Biochemist: The target is peptidase S16 from Actinomycetota.

Target sequence: MIQRMDTPLFPLHVVLFPGSAMPLHVFEPRYRALMERVLSDDRRFGVLAIRRGPEVGGYADTFRIGTMAVVEQVQRAPDGSMAIIVTGHERFAVDVRLPDDPYPIGEVTILDEQPGEHPSKELPGARAAVNRYLSVVARVHGDDVVAPTLPDDVVSASFALASTLTLDLPERQRLLEAPDAANRLKLVAELAKREALLLEAVGPSVGRPTDAVSPN

Starting binder: MNEELKEIFEDFFLEMLFAAANGNARQLHVRFIKLIYKISRVVKDEDELEKLIEKLIEFFEEFIEAFEENGGNGNAGQFIFEEEFEEIREEFFG

In silico complex, binder last:
């Protein structure tokens, strides 16, 4: 009987949302060892965002809630590093962080996803705010952007909408940590509106420095 | 060294690295606009701010041009970004 192992953890300066895919460049020896273990097992590991501040000792200072990643593709380089593609699956909370050996390991609890109160009421507003945000991004960047096709499931839709926003890491983590879809959708709408205003005010000035753009 | 400015720069580098690997030119542009906004609020010396912004704009124009010429190939853009960004780091934070 194969003994069940604790969950390998990969601290990153990124937040992975359930349902999202992302590439990773794995070059540090301890994280190459993590990947070899993961690839020889079930191809699953936990992604945790690093808190602002220095990493100390053998433990990364991370947020407590992360996303289980599944390795979809691996490309090995001659220098022993790897380019991988992962997809986000379940959210989890770290219950116990074990000493690194040589990479972070922890005991985790998989989080159940909740729709929350009246998610159907919140979805139209969040979708509209995101569509406006994406229109502003397209205008500032100078191309066309098609609104994303959302999953039918409201929990999945809340993560899909959250993933469209280009946000600083702590705010991306707030969206990940939202207790349910309804609350995540409320936060998405709020952030999308704020970001659209910032880009409208500042975006036309990129290419030549300006002090500030008046909010008139 | 200004620690707030250094953190803004480090965060930008890490986030741009991941965005470039995804081949997402819109995300790159949005992050650059937000970088300019953030440094404009932190750097108080107008001459220093102007020099930094000019250098960052030159960097971004070269990076995005190379990124687009490679068809949005994140691996190629990532390599160019890492090399060019280190030069800016040394000039302003070295």
């Amino acid at each position: 009987m194969i003994q069940r192992m604790d969950t390998p953890l990969f601290p990153l300066h990124v937040v992975l949302f359930p349902g999202s895919a992302m590439p990773l460049h794995v070059f540090e020896p301890r994280y190459r060892a993590l990947m070899e273990r993961v690839l020889s097992d079930d191809r699953r590991f936990g992604v945790l965002a690093i808190r602002r501040g220095p990493e100390v000792g053998g433990y990364a200072d991370t947020f407590r809630i992360g996303t289980m990643a599944v390795v979809e593709q691996v490309q090995r380089a001659p220098d022993g590093s790897m380019a991988i593609i992962v997809t986000g699956h379940e959210r989890f909370a770290v219950d116990v962080r074990l000493p690194d050996d040589p990479y972070p390991i922890g005991e985790v609890t998989i989080l159940d996803e909740q729709p929350g109160e009246h998610p159907s009421k919140e979805l139209p507003g969040a979708r509209a705010a995101v569509n406006r945000y994406l229109s502003v991004v397209a205008r500032v960047h100078g191309d066309d952007v098609v609104a994303p096709t959302l999953p039918d499931d409201v929990v999945s839709a809340s993560f899909a909408l959250a993933s469209t926003l280009t946000l600083d890491l702590p705010e991306r983590q707030r969206l990940l940590e939202a207790p349910d879809a309804a609350n995540r959708l409320k936060l998405v709408a709020e952030l999308a509106k704020r970001e659209a205003l910032l880009l409208e005010a500042v975006g036309p000035s990129v290419g030549r420095p300006t002090d500030a753009v008046s909010p008139n | 060294m200004n620690e707030e400015l250094k953190e803004i720069f480090e965060d930008f580098f890490l986030e741009m690295l991941f965005a470039a690997a995804n081949g997402n030119a819109r995300q790159l542009h949005v992050r650059f606009i937000k970088l300019i906004y953030k440094i404009s609020r932190v750097v108080k010396d107008e001459d220093e701010l102007e020099k930094l912004i000019e250098k960052l704009i030159e960097f971004f124009e070269e990076f995005i041009e190379a990124f687009e010429e490679n068809g949005g190939n994140g691996n190629a853009g990532q390599f160019i970004f890492e090399e060019e960004f280190e030069e800016i780091r040394e000039e302003f934070f070295g």

All structures and binding effects here are computed predictions, not measurements.

What happens in the first trial, with binder mutations Phe18→His and Ser40→Gly?

Structural biologist: Neither Phe18 in helix 1 nor Ser40 in helix 2 steadily touches the target. Predicted binding is greatly reduced, and the binder has no reliable placement. Lost contacts don't explain this, though glycine may destabilize its helix. The starting design remains the template, the best so far.

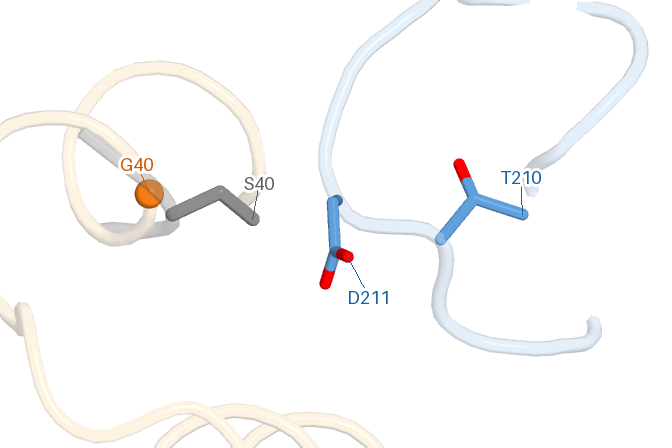
Ser40→Gly overlaid on the template's pose near target Thr210 and Asp211, with the old side chain gray, the new one orange and target residues blue. Dashes in these pictures mark polar contacts in a single prediction; the discussion ignores those that don't recur across predictions.

Biochemist: What about Val30→Ile with Asn75→Leu?

Structural biologist: Val30 in helix 2 rests against target Val137, Thr166 and Leu199, while Asn75 in helix 4 has no steady partner. The modelled interaction gets stronger, so both mutations enter the template. Ile30 keeps those neighbors, and Leu75 reaches target His25 and Ala83. Binder Phe18 now meets target Val14, and binder His29 and Arg31 hydrogen-bond to the target backbone. Added nonpolar surface may help at either position.

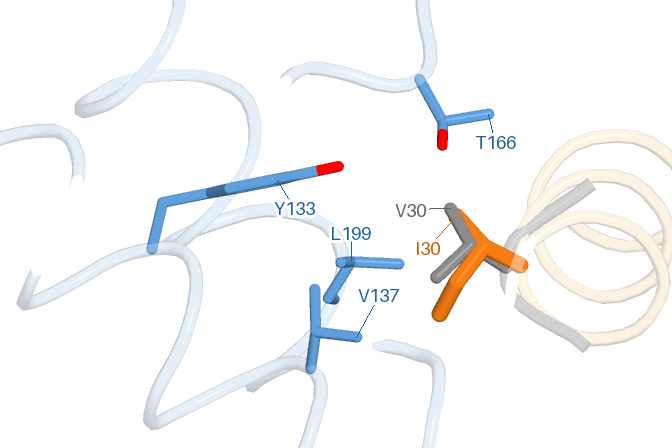
Val30→Ile among target Tyr133, Val137, Thr166 and Leu199.

Biochemist: And Ala25→Tyr with Ile64→His?

Structural biologist: Ala25 in helix 2 grazes target His141, and Ile64 in helix 3 lies against target Pro209 and Thr210. This pair reduces predicted binding and is dropped. Tyr25 gains nothing from its size, while His64 keeps only Pro209. A polar ring may fit there less well than isoleucine.

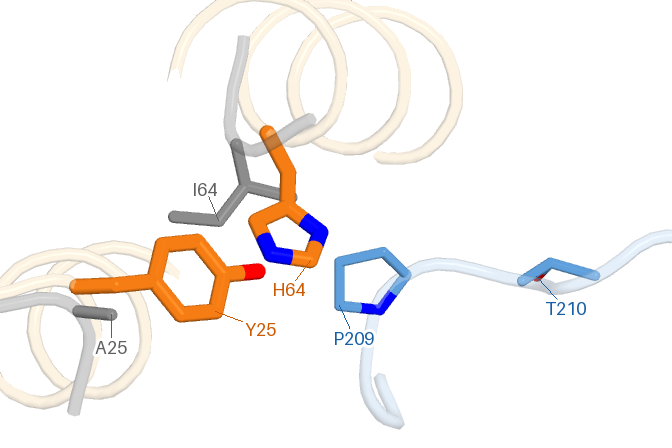
Ile64→His and Ala25→Tyr, with target Pro209 and Thr210.

Biochemist: How do Arg31→Tyr and Ile53→Arg fare?

Structural biologist: Arg31 in helix 2 touches target Thr166 and hydrogen-bonds to the backbone of target Leu167. Ile53 in helix 3 makes no lasting contact. Predicted binding is improved, and both are kept. Tyr31 preserves the old interactions, while Arg53 hydrogen-bonds to the backbone of target Ser205. Arginine's reach may be the gain, but the trial doesn't isolate it. Meanwhile, binder His29 loses target Arg208, and binder Leu75 loses target Ala83.

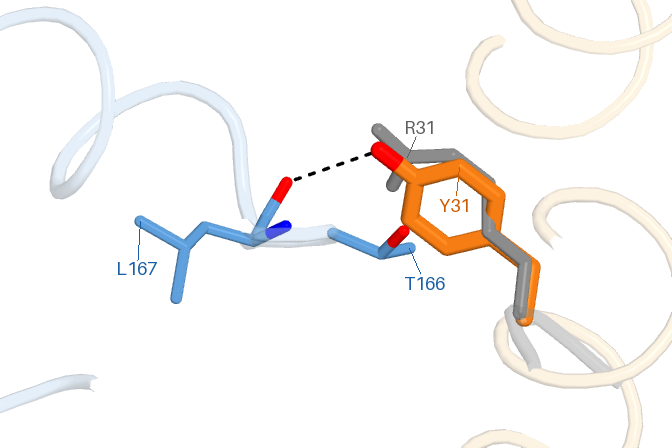
Arg31→Tyr beside target Thr166 and Leu167.

Biochemist: What comes of Ala25→Gln with Glu50→Ile?

Structural biologist: Ala25 still just brushes target His141, and Glu50 in helix 3 has no regular partner. Predicted binding is essentially unchanged, so the template stays. Neither replacement engages the target any further, which may explain why, although binder His29 regains target Arg208.

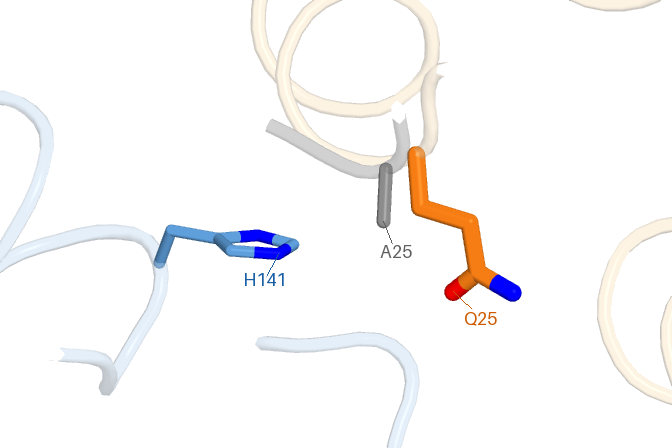
Ala25→Gln near target His141.

Biochemist: And Asp11→Asn with Ala21→Gly, both in helix 1?

Structural biologist: Asp11 formed a salt bridge with target Arg52 at the start, but has no steady contact in this template. Ala21 skims target Pro23. The modelled interaction stays about the same, and neither is adopted. Asn11 and Gly21 only graze Arg52 and Pro23, respectively, suggesting that Asp11's charge contributes little.

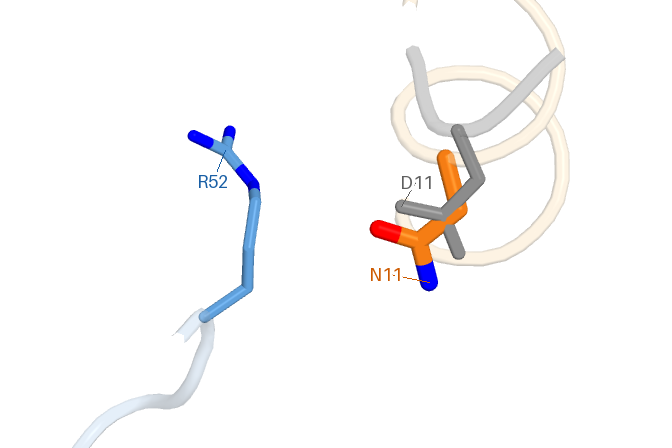
Asp11→Asn near target Arg52.

Biochemist: What about Leu14→Tyr, Ala21→Leu and Tyr31→His together?

Structural biologist: Leu14 in helix 1 contacts target His13, Ala21 skims target Pro23, and Tyr31 engages target Thr166 and Leu167. The modelled interaction gets stronger, and all three join the template. Tyr14 keeps His13, and Leu21 now sits against Pro23. His31 keeps Thr166 but loses the backbone hydrogen bond, while binder Glu15 gains one to the backbone of target Leu169. Leucine against a proline ring is a plausible hydrophobic gain, though no single mutation can be credited.

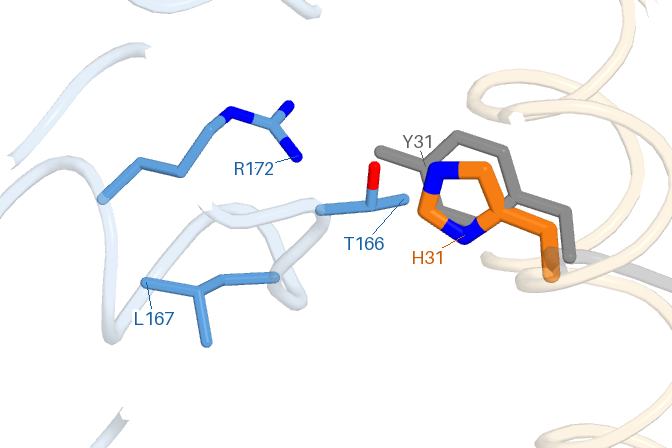
Tyr31→His beside target Thr166, Leu167 and Arg172.

Biochemist: How about Glu7→Asn with Ile64→Met?

Structural biologist: Glu7 in helix 1 no longer holds its starting salt bridge to target Arg52, and Ile64 touches target Pro209. There is no appreciable change in predicted binding, so the template stands. Asn7 finds no partner and Met64 keeps Pro209, so another nonpolar side chain seems acceptable there.

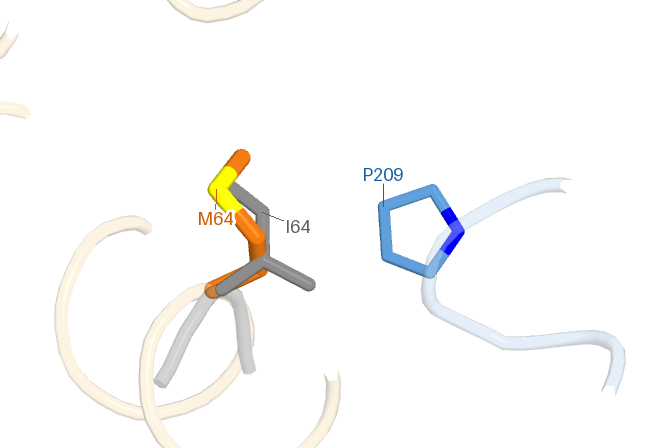
Ile64→Met beside target Pro209.

Biochemist: What do Gln27→Tyr and Lys34→Asn do?

Structural biologist: Both lie in helix 2. Gln27 touches target Thr166, while Lys34 hydrogen-bonds to that residue's backbone and forms salt bridges with target Asp168 and Glu195. Predicted binding is sharply reduced, and the pair is discarded. No dependable bound arrangement emerges. Short, neutral asparagine probably cannot link those carboxylates, although Tyr27 may also contribute.

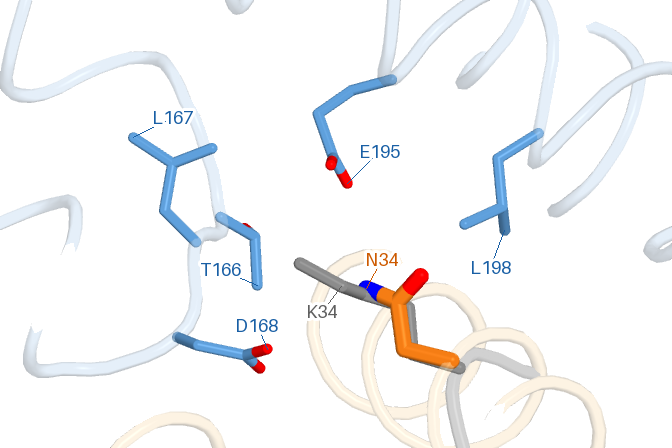
Lys34→Asn overlaid on the template's pose near target Thr166, Asp168 and Glu195.

Biochemist: And Tyr14→Ser, Lys34→His and Tyr37→Leu?

Structural biologist: Tyr14 contacts target His13, Lys34 links the acidic pair, and Tyr37 in helix 2 covers target Leu198 and Val202. The modelled interaction gets much weaker, leaving the template as it is. Ser14 and Leu37 retain their partners, but His34 offers only a hydrogen bond to target Glu195. Binder His29 and Ile33 also lose some packing. The missing salt bridges are a likely cause, perhaps compounded by the smaller side chains.

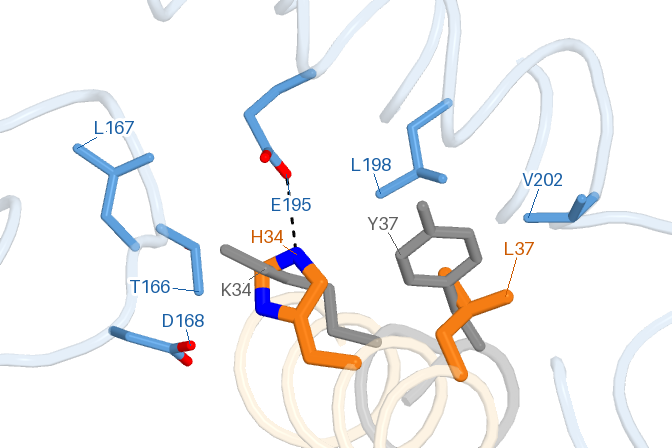
Lys34→His and Tyr37→Leu with target Asp168, Glu195, Leu198 and Val202.

Biochemist: What follows from Glu15→Lys, Leu21→Gln and Lys34→Glu?

Structural biologist: Glu15 in helix 1 bonds to the backbone of target Leu169, Leu21 covers target Pro23, and Lys34 pairs with target Asp168 and Glu195. A large reduction in predicted binding rules this set out. The binder cannot be placed with confidence. Glutamate at 34 would plausibly repel those acids, though the other mutations could also matter.

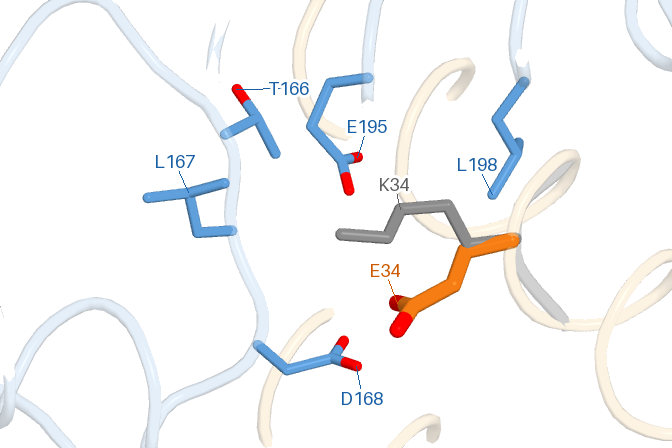
Lys34→Glu overlaid on the template's pose near target Thr166, Asp168 and Glu195.

Biochemist: And Glu15→Leu with Lys34→Leu?

Structural biologist: Glu15 and Lys34 start with those same polar contacts. Predicted binding is again greatly reduced, and neither is kept. The complex is too uncertain to assign contacts, but leucine's side chain can form neither hydrogen bonds nor salt bridges. Every Lys34 replacement gives up a dependable positive charge, which may be the common problem, although none is tested alone.

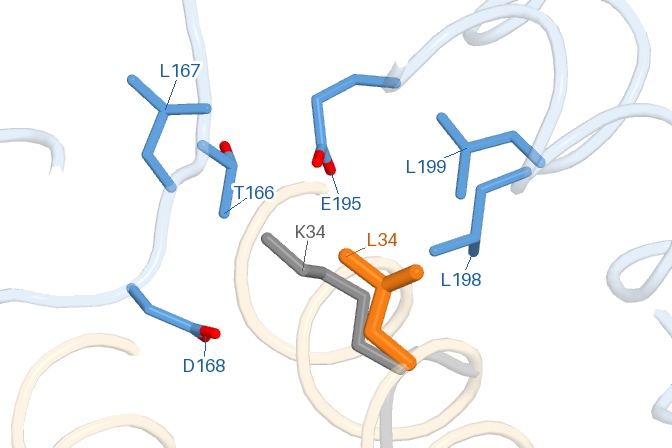
Lys34→Leu overlaid on the template's pose near target Asp168, Glu195, Leu198 and Leu199.

Biochemist: What about Glu15→Arg with Phe32→Leu?

Structural biologist: Glu15 has its bond to target Leu169, and Phe32 in helix 2 leans on target Val206. The modelled interaction gets weaker, so the template is retained. Arg15 lies against Leu169 and hydrogen-bonds to the backbone of target His13, while Leu32 keeps Val206. Binder Asp11 now approaches target Asp168. That repulsion, or the loss of aromatic surface, may outweigh arginine's new contacts.

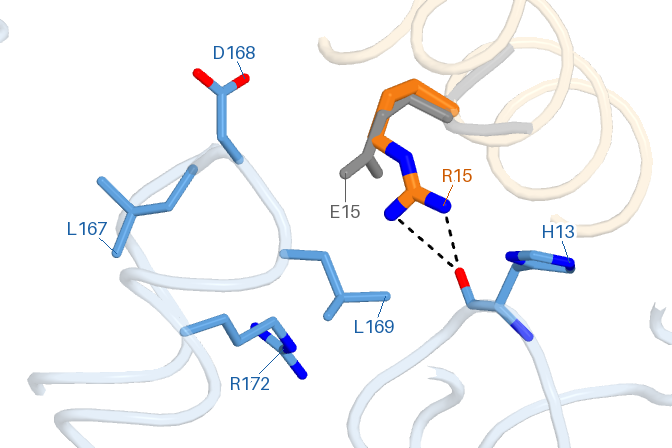
Glu15→Arg among target His13, Asp168, Leu169 and Arg172.

Biochemist: How does the trial of Ile33→Thr, Arg53→His and Gln78→Phe turn out?

Structural biologist: Ile33 in helix 2 nestles among target Leu199, Val202, Gly203 and Val206. Arg53 bonds to target Ser205, and Gln78 in helix 4 has no steady partner. Predicted binding is heavily reduced, and nothing carries forward. The binder shifts: Thr33 keeps only Val202, His53 loses contact, and Phe78 grazes target His25. Despite some new packing elsewhere, binder Arg26 and His29 lose interactions around target His141. Small, polar threonine probably suits the hydrophobic patch poorly, though losing Arg53 may hurt too.

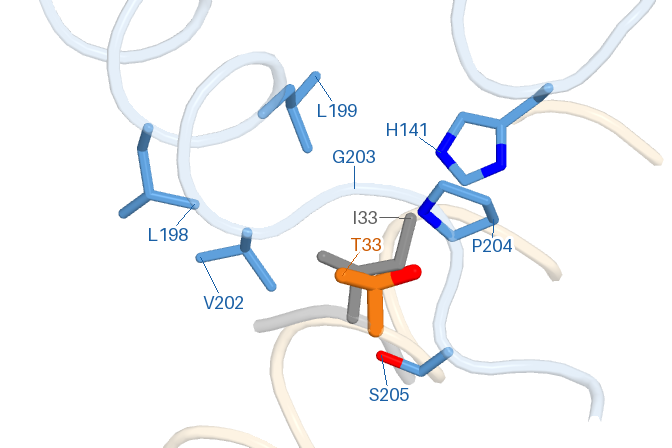
Ile33→Thr near target Leu199, Val202 and Gly203.

Biochemist: And Glu15→Arg, Leu21→Asp and Ile33→Val?

Structural biologist: Glu15 engages target Leu169, Leu21 covers target Pro23, and Ile33 fills that hydrophobic patch. The modelled interaction gets far weaker, so these are dropped. Val33 keeps isoleucine's neighbors, but Asp21 only brushes target Pro23 and His25. Arg15 again bonds to target His13, with binder Asp11 near target Asp168. Binder Gln27 and Leu75 lose their contacts. Charge replacing nonpolar packing at 21 may add to the recurring repulsion; valine's share is unclear.

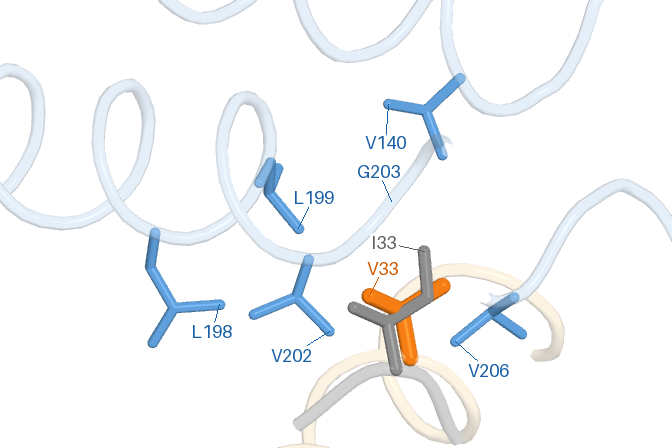
Ile33→Val among target Leu199, Val202, Gly203 and Val206.

Biochemist: What happens with Phe18→Val and His29→Asn?

Structural biologist: Phe18 touches target Val14 and Met22. His29 in helix 2 sits among target Val140, His141, Arg208 and Pro209, hydrogen-bonding to His141 and the backbone of target Gly207. Predicted binding is greatly reduced, and the template stays. No trustworthy placement is found. The smaller side chains probably cannot fill the space the rings occupy, but their effects cannot be separated.

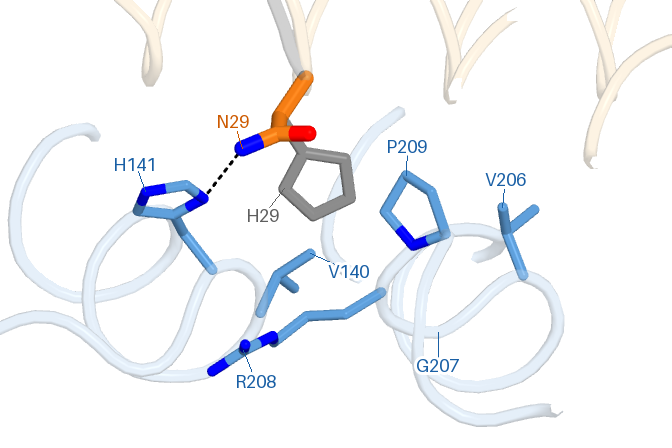
His29→Asn overlaid on the template's pose near target Val140, His141, Gly207 and Pro209.

Biochemist: Which design is best overall?

Structural biologist: The template from the seventh trial, with predicted binding far improved over the start and a confidently modelled interface. It carries Leu14→Tyr, Ala21→Leu, Val30→Ile, Arg31→His, Ile53→Arg and Asn75→Leu.

Final binder: MNEELKEIFEDFFYEMLFAALNGNARQLHIHFIKLIYKISRVVKDEDELEKLREKLIEFFEEFIEAFEENGGNGLAGQFIFEEEFEEIREEFFG

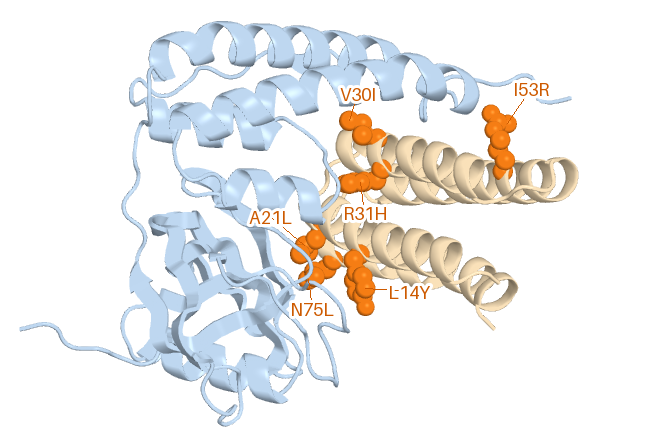
The final complex, with the target pale blue, the binder pale orange and side chains that differ from the start as orange spheres.

Biochemist: So what does this target want from a binder?

Structural biologist: The predictions favor an interface centered on binder helix 2, though grouped mutations make each position's role an inference. They favor a long, positive Lys34 between target Asp168 and Glu195, a hydrophobic Ile33 against target Leu199, Val202 and Val206, and a hydrogen-bonding His29 ring beside target His141. Binder Ile30, Phe32 and Tyr37 extend the nonpolar face.

Around that core, they favor binder Phe18 against target Val14 and Met22, and nonpolar binder residues at 21, 64 and 75, facing target Pro23, Pro209 and His25. Binder Glu15 and Arg53 supply hydrogen bonds to the target backbone.

They disfavor variants that remove or reverse the charge at binder position 34, put polar residues at 21, 33 or 64, replace Glu15, or give up Phe18 and His29.